Researcher: The target is a GFA family protein from an unclassified Mesorhizobium.

Its sequence: MTGAERSGGCLCGNIRYRVTSQPRVHYCHCDMCRRATGSAFAVLGWVPSASLWWLKDKPFHRRSSPIAQRGFCRDCGSPITLAYDASPSEIALHVGTFDDPSDLTPHYNYGSGQRLGWICCGIDLPHHDTEERW

The starting nanobody: QVQLQESGGGLVQAGGSLRLSCAASGSTEPIEQMGWYRQAPGKQREFVAISNSVSTLYAGSVKGRFTISRDNAKNTVYLQMNSLEPEDTAVYYCNVQDPSGIYWGQGTQVTVSA

Predicted complex (target, then binder):
């Protein structure tokens, strides 16, 4: 099955993207992901950077820590991307920005040391901690 | 400031061919993406063919008929359009993306008569 080609964008429609590879999907419980999204956790899909195409406008990227930048729509605020300086060949997209995220199932948890105890989703998946700090 | 010079548009009969070119100048950063979009009367602008350093993406309606290529020494992108149909009639825009932004050409008219 070639579910590799997928599309998405921001809430206002000014950002549209296409990815031509299957994302690697995980929950992220870290404090920075919570603050970046305003949610109790994030769900991120990592793709090779060269498989991501901006078809309309591009996200505005800001440095969010010594090791990372986060992209968002400057018109509507939708968080779109996360990129680590040490891994320039891949980039994460917030799974909620895909047009059809129904089969983008998380396979592990990241930032688990900061996980809110009342979150029940994904509890039986592998757990890892993040290196990103303030 | 990136400047784009487009050429190659015109009037052609259905089944015919045209080749568009777009030369980019003035970029101080590596160009990440180059390609072509089009806008038909009364419709939104849509991508046609775009390329980056490793791959190419085509709109489904042109796949197999259109071919994008680049001459990196000249910072020039080409669109070879074969088997043209009246539905391909549109203004075609060159598009270039670098780290600083997204740049558009002035557009060139392609008209395909039945």
């Amino acid at each position: 099955m070639t579910g590799a080609e997928r599309s998405g964008g921001c809430l206002c429609g000014n950002i549209r993207y296409r990815v031509t590879s299957q994302p690697r999907v995980h929950y992220c419980h870290c404090d920075m992901c919570r603050r970046a999204t305003g949610s109790a956790f994030a769900v991120l899909g990592w793709v090779p950077s060269a498989s991501l195409w901006w078809l309309k406008d591009k996200p505005f990227h800001r440095r969010s820590s010594p090791i990372a930048q986060r992209g968002f729509c400057r018109d509507c605020g939708s968080p779109i991307t996360l990129a680590y300086d040490a891994s320039p060949s891949e980039i994460a997209l917030h799974v909620g920005t895909f047009d059809d995220p129904s089969d983008l199932t998380p396979h592990y948890n990241y930032g688990s040391g900061q996980r809110l105890g009342w979150i029940c989703c994904g509890i039986d998946l592998p757990h890892h901690d993040t290196e990103e700090r303030w | 400031q990136v400047q784009l010079q487009e050429s190659g548009g015109g009037l052609v009969q259905a089944g015919g061919s045209l080749r568009l070119s777009c030369a980019a100048s003035g970029s101080t950063e590596p160009i990440e993406q180059m390609g072509w979009y089009r806008q038909a009367p009364g419709k939104q602008r849509e991508f046609v063919a775009i390329s980056n350093s490793v791959s190419t993406l085509y709109a489904g309606s042109v796949k197999g008929r259109f071919t994008i290529s680049r001459d990196n020494a000249k910072n020039t992108v080409y669109l070879q359009m074969n088997s043209l149909e009246p539905e391909d009639t549109a203004v075609y825009y060159c598009n270039v993306q670098d780290p600083s932004g997204i740049y558009w050409g002035q557009g060139t008219q392609v008209t395909v008569s039945a």

Modeller: Every structure and binding effect here is computed, not measured.

Researcher: Numbering each chain sequentially, what is phenylalanine in place of the binder's Ile50 likely to do to binding?

Modeller: Likely diminish it greatly. Ile50, in the CDR2 loop, rests against the target's Trp53. With phenylalanine, no reliable binding arrangement emerges, which suggests the rigid ring fits poorly here. The starting sequence remains the working design.

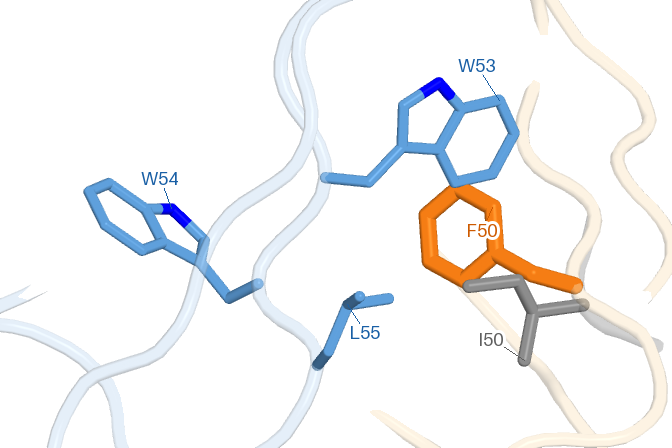
Phenylalanine (orange) in place of Ile50 (gray), overlaid on the earlier design's pose, with target Trp53, Trp54 and Leu55 in blue. In every panel, a dashed line is a polar contact in that particular model; the text goes by what most predictions agree on, which may be fewer bonds.

Researcher: Phenylalanine in place of Gln97, with isoleucine in place of Asp98, would impair recognition of the target. True?

Modeller: Not true; predicted recognition stays steady. In CDR3, Gln97's hydrogen bond to the backbone of target Trp54 gives way to ring packing against target Trp54 and Lys58. Position 98 bonds to that lysine through its own backbone, so isoleucine keeps the link, and the binder's Pro99 adds a similar bond. Gains and losses may cancel, and neither change is kept.

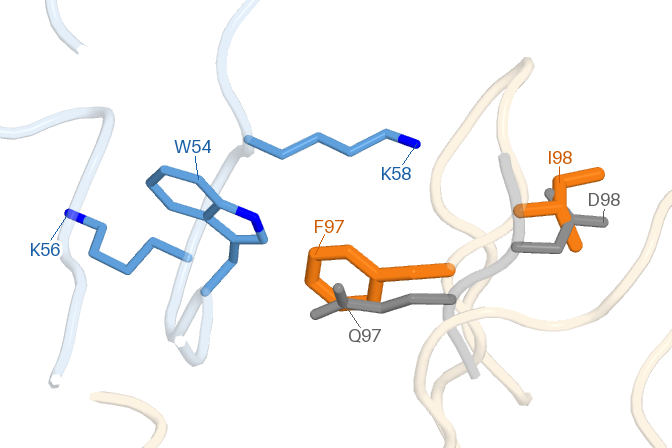
Phenylalanine in place of Gln97 and isoleucine in place of Asp98, with target Trp54, Lys56 and Lys58.

Researcher: For binding, is leucine in place of Ile50 an upgrade or a downgrade?

Modeller: A predicted upgrade. Both side chains lie against target Trp53, so the contacts alone don't explain it. Leucine is the same size but branches farther from the backbone, which may let it settle more comfortably on the ring. Leu50 joins the working design.

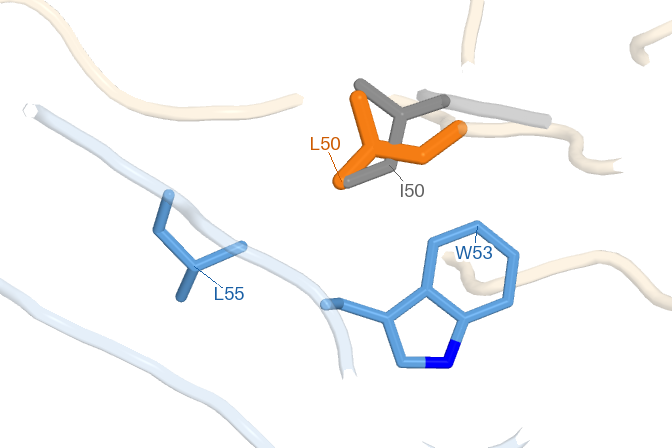
Leucine in place of Ile50, with target Trp53 and Leu55.

Researcher: Does the binder gain or lose affinity with aspartate in place of Glu32 and phenylalanine in place of Leu57?

Modeller: It is predicted to lose a great deal. Glu32, in CDR1, forms a salt bridge with target Lys58, while Leu57, in CDR2, lies against target Arg18 and Trp53. The new design cannot be placed with confidence. A shorter acid might miss the lysine, or the ring might crowd its neighbours, but the effects can't be separated. Both changes are dropped.

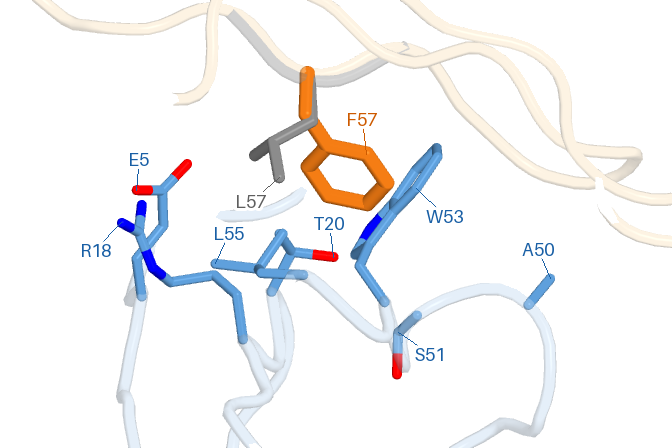
Phenylalanine in place of Leu57, overlaid on the earlier design's pose, with target residues including Arg18 and Trp53.

Researcher: What is valine in place of Ser55 likely to do to binding?

Modeller: Likely diminish it sharply. Ser55, in CDR2, only grazes target Trp53, yet valine leaves no dependable model of the complex. So light a contact doesn't explain the loss; perhaps the loop needs a small or polar residue to hold its shape. Serine stays.

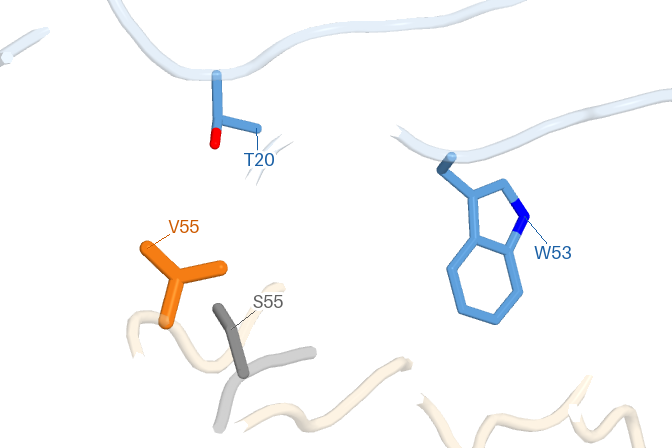
Valine in place of Ser55, with target Thr20 and Trp53.

Researcher: Serine in place of Thr56 would impair recognition. True?

Modeller: Not true; recognition is expected to hold level. Either residue at this CDR2 position merely brushes target Trp53, so threonine's extra methyl group appears to contribute little. The working design keeps Thr56.

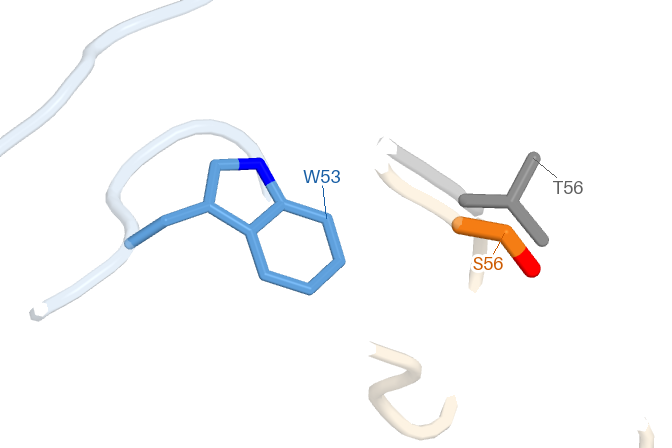
Serine in place of Thr56, with target Trp53.

Researcher: Is alanine in place of Gln33 an upgrade or a downgrade for binding?

Modeller: An upgrade, as modelled. Gln33, in CDR1, leans on target Trp53 and hydrogen-bonds to the backbone of target Trp54, whereas alanine makes no lasting contact. Lost contacts don't account for a gain. Possibly, holding the flexible glutamine still and stripping away its water costs more than its bond repays. Ala33 is carried forward.

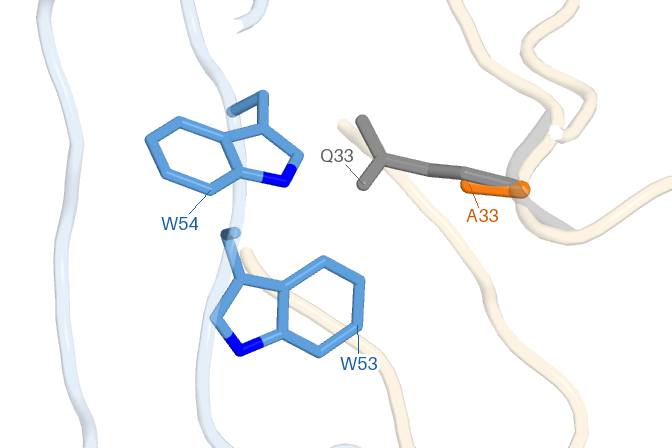
Alanine in place of Gln33, with target Trp53 and Trp54.

Researcher: Explain whether tyrosine in place of Leu50 gains or loses affinity compared with the working design.

Modeller: It loses heavily in predicted affinity. Leucine sits against target Trp53, while the tyrosine design finds no convincing placement. This echoes phenylalanine and suggests that the position suits an aliphatic side chain better than a bulky aromatic one. Leu50 stays.

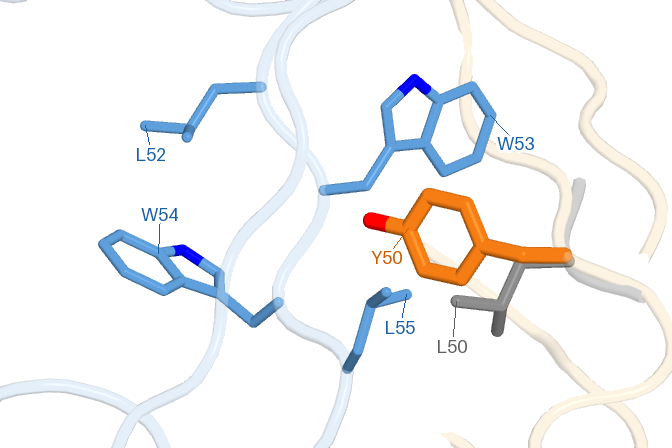
Tyrosine in place of Leu50, overlaid on the earlier design's pose, with target Leu52, Trp53, Trp54 and Leu55.

Researcher: What is serine in place of Gly101 likely to do to binding?

Modeller: Likely nothing. This CDR3 position skims target Lys58 with either residue. The backbone of the binder's Pro99 picks up a hydrogen bond to that lysine, but with no evident benefit, so the change is not kept.

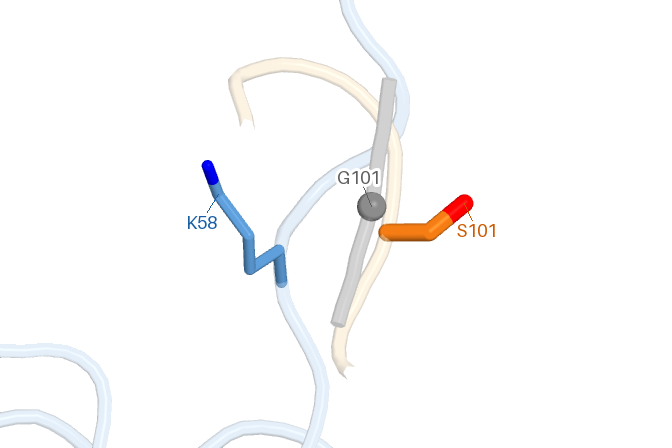
Serine in place of Gly101, with target Lys58.

Researcher: Leucine in place of Ile102 would impair recognition. True?

Modeller: Not true; computed recognition is about the same. Both residues, in CDR3, press against target Asp57 and Lys58. Even charged residues offer hydrocarbon surface for packing, and this patch seems indifferent to where the binder's side chain branches. Ile102 remains in the working design.

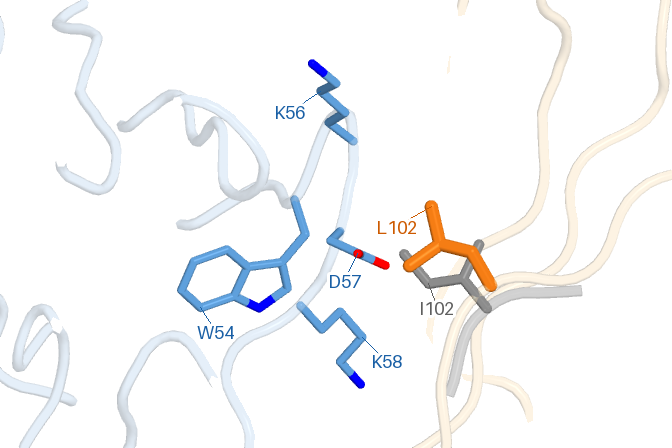
Leucine in place of Ile102, with target Trp54, Lys56, Asp57 and Lys58.

Researcher: Is leucine in place of Thr56, together with glycine in place of Tyr58, an upgrade or a downgrade?

Modeller: A downgrade in predicted binding. In CDR2, position 56 stays in marginal contact with target Trp53, while glycine loses the tyrosine's faint touch on target Arg18. Replacing a large ring with flexible glycine may loosen the binder's local structure, though the leucine could also be responsible. Neither is kept.

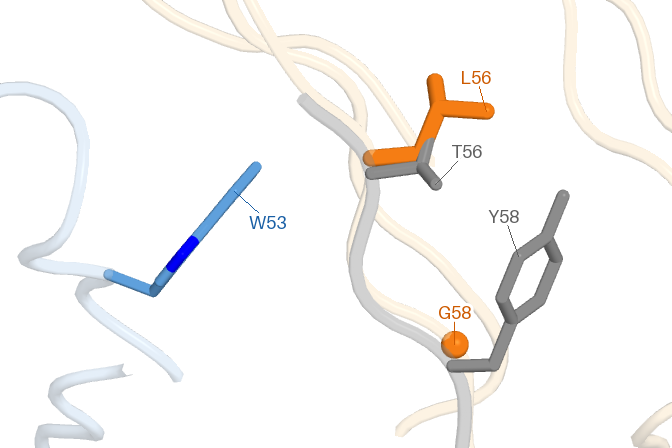
Leucine in place of Thr56 and glycine in place of Tyr58, with target Trp53.

Researcher: Does the working design gain or lose affinity with isoleucine in place of Leu50?

Modeller: It is expected to lose affinity. Both residues still meet target Trp53, so the difference presumably lies in finer shape. The reversal shows that the preference for leucine persists with Ala33 in the binder, and Leu50 is retained.

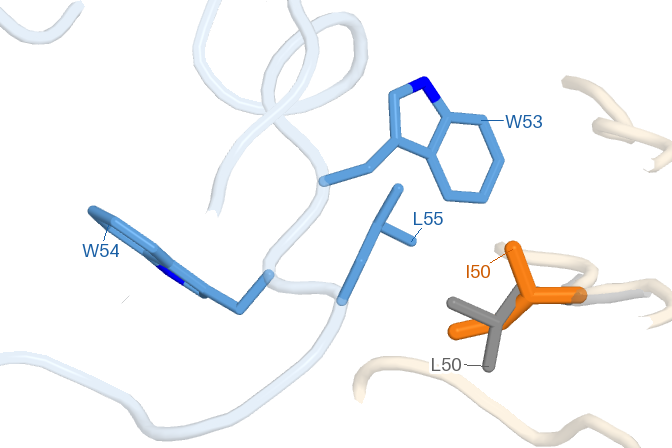
Isoleucine in place of Leu50, with target Trp53, Trp54 and Leu55.

Researcher: What is tyrosine in place of the binder's Ser51 likely to do to binding?

Modeller: Likely diminish it. Serine makes only glancing contact with target Trp53, and the much larger tyrosine does no more. The contacts leave the loss unexplained, although the ring might disturb the shape of CDR2. Serine stays.

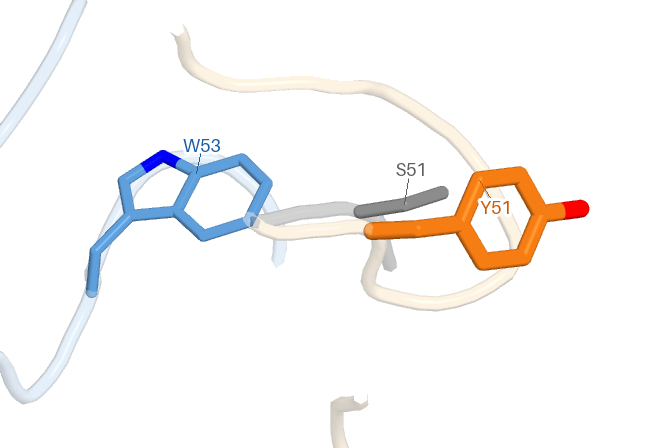
Tyrosine in place of the binder's Ser51, with target Trp53.

Researcher: Arginine in place of Gly101, with methionine in place of Ile102, would impair recognition. True?

Modeller: Not true; recognition is predicted to improve. Arg101, like glycine, hardly meets target Lys58. Met102 keeps isoleucine's contacts with target Asp57 and Lys58 and also reaches target Trp54 and Lys56. Its long, flexible side chain plausibly follows this surface better, but the changes come together, so neither earns sole credit. Both enter the working design.

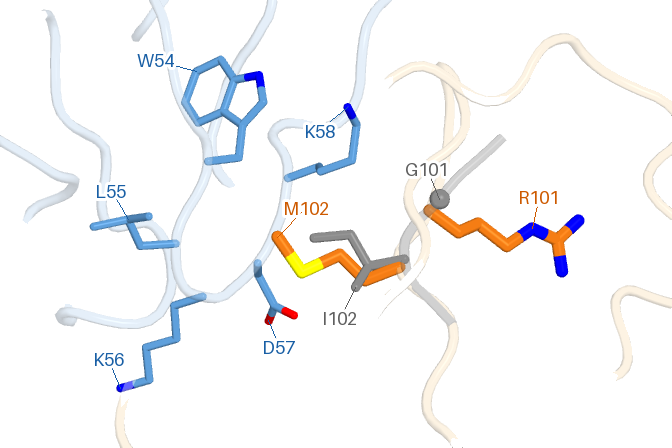
Arginine in place of Gly101 and methionine in place of Ile102, with the target stretch from Trp54 to Lys58.

Researcher: Is isoleucine in place of Leu50, combined with isoleucine in place of Pro99, an upgrade or a downgrade?

Modeller: A large downgrade in modelled binding. Position 50 still rests on target Trp53, and the binder's Ser55 now packs there too. In CDR3, Ile99 makes a backbone hydrogen bond to target Lys58, which proline only grazes. These added contacts don't explain the loss. Ile50 is unfavourable alone and probably contributes, while losing proline's rigidity may cost more. Both changes are dropped.

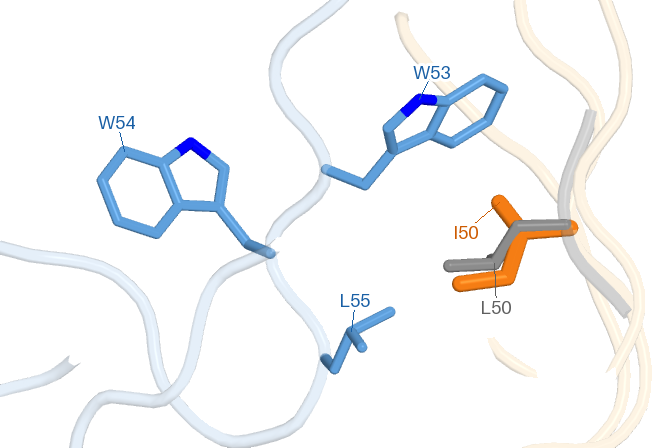
Isoleucine in place of Leu50, with target Trp53, Trp54 and Leu55.

Researcher: Explain whether phenylalanine in place of Leu50 gains or loses affinity against the working design.

Modeller: Its predicted affinity falls steeply. Here the ring does find a placement, keeping leucine's contact with target Trp53 and extending to target Leu55. Touching more of the target need not mean fitting better, and the bulk may strain the surrounding interface. Leu50 stays.

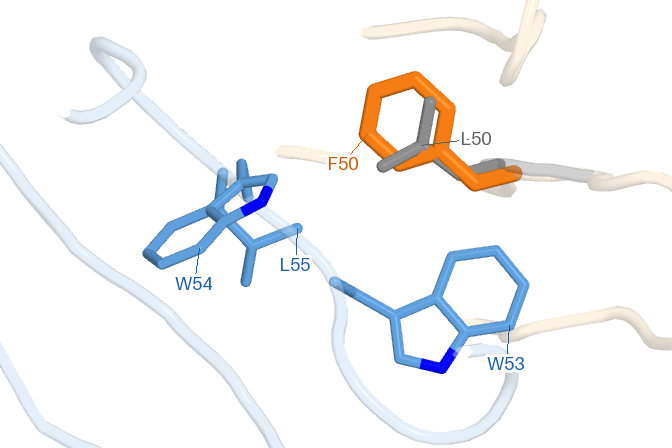
Phenylalanine in place of Leu50, with target Trp53, Trp54 and Leu55.

Researcher: What is alanine in place of Met102 likely to do to binding?

Modeller: Likely diminish it severely. Methionine lies across target Trp54, Lys56, Asp57 and Lys58, whereas alanine just brushes Lys56. A new backbone hydrogen bond from the binder's Pro99 to target Lys58 doesn't compensate. With Arg101 unchanged in the binder, this points to methionine's packing as important in itself. Met102 is kept.

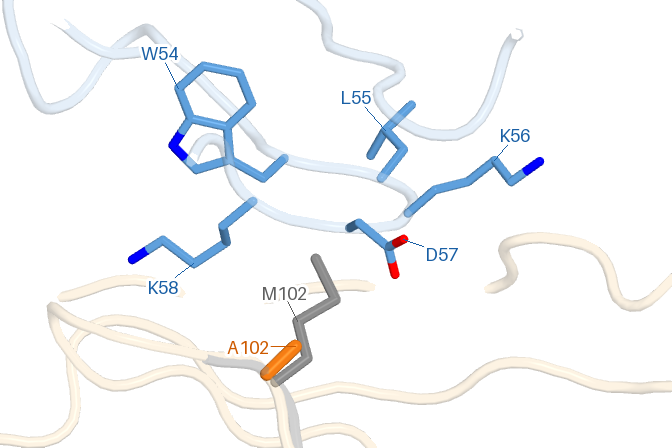
Alanine in place of Met102, with the target stretch from Trp54 to Lys58.

Researcher: Which design comes out best overall?

Modeller: The one with alanine in place of Gln33, leucine in place of Ile50, arginine in place of Gly101 and methionine in place of Ile102. It is predicted to bind far better than the start, and its interface is modelled with confidence.

Its sequence: QVQLQESGGGLVQAGGSLRLSCAASGSTEPIEAMGWYRQAPGKQREFVALSNSVSTLYAGSVKGRFTISRDNAKNTVYLQMNSLEPEDTAVYYCNVQDPSRMYWGQGTQVTVSA

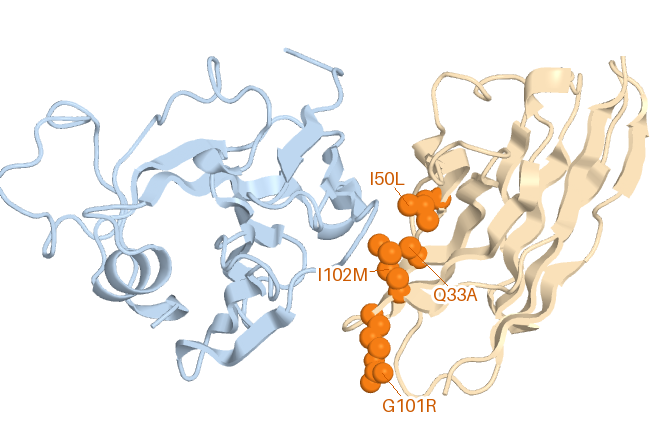
The whole final complex, with the target pale blue, the binder pale orange and the side chains that differ from the start as orange spheres.

Researcher: What does this target want from a binder?

Modeller: The predictions favor well-fitted hydrophobic packing along the target stretch from Trp53 to Lys58. The binder's Leu50, Asn52 and Leu57 gather around target Trp53, with Leu57 also meeting target Arg18. Framework residues Tyr37 and Phe47 cover target Leu55, and the binder's Met102 spans target Trp54 and Lys56 through Lys58.

Polar links complete the modelled interface. The binder's Tyr37, Asn52 and Gln97 hydrogen-bond to the target backbone at Leu55, Ala50 and Trp54, respectively. Target Lys58 takes a salt bridge from the binder's Glu32 and a hydrogen bond from the backbone of its Asp98. None of these binder residues is changed alone, so their individual worth is uncertain.

The clearest predicted preferences in the binder are leucine at 50, alanine over glutamine at 33, and a long hydrophobic side chain at 102, with methionine alongside Arg101 faring best. The predictions argue against aromatic rings or isoleucine at 50, tyrosine at 51, valine at 55 and alanine at 102, and against pairing Asp32 with Phe57 or Leu56 with Gly58. They favor side chains that fit, and an extra contact alone is no assurance of that.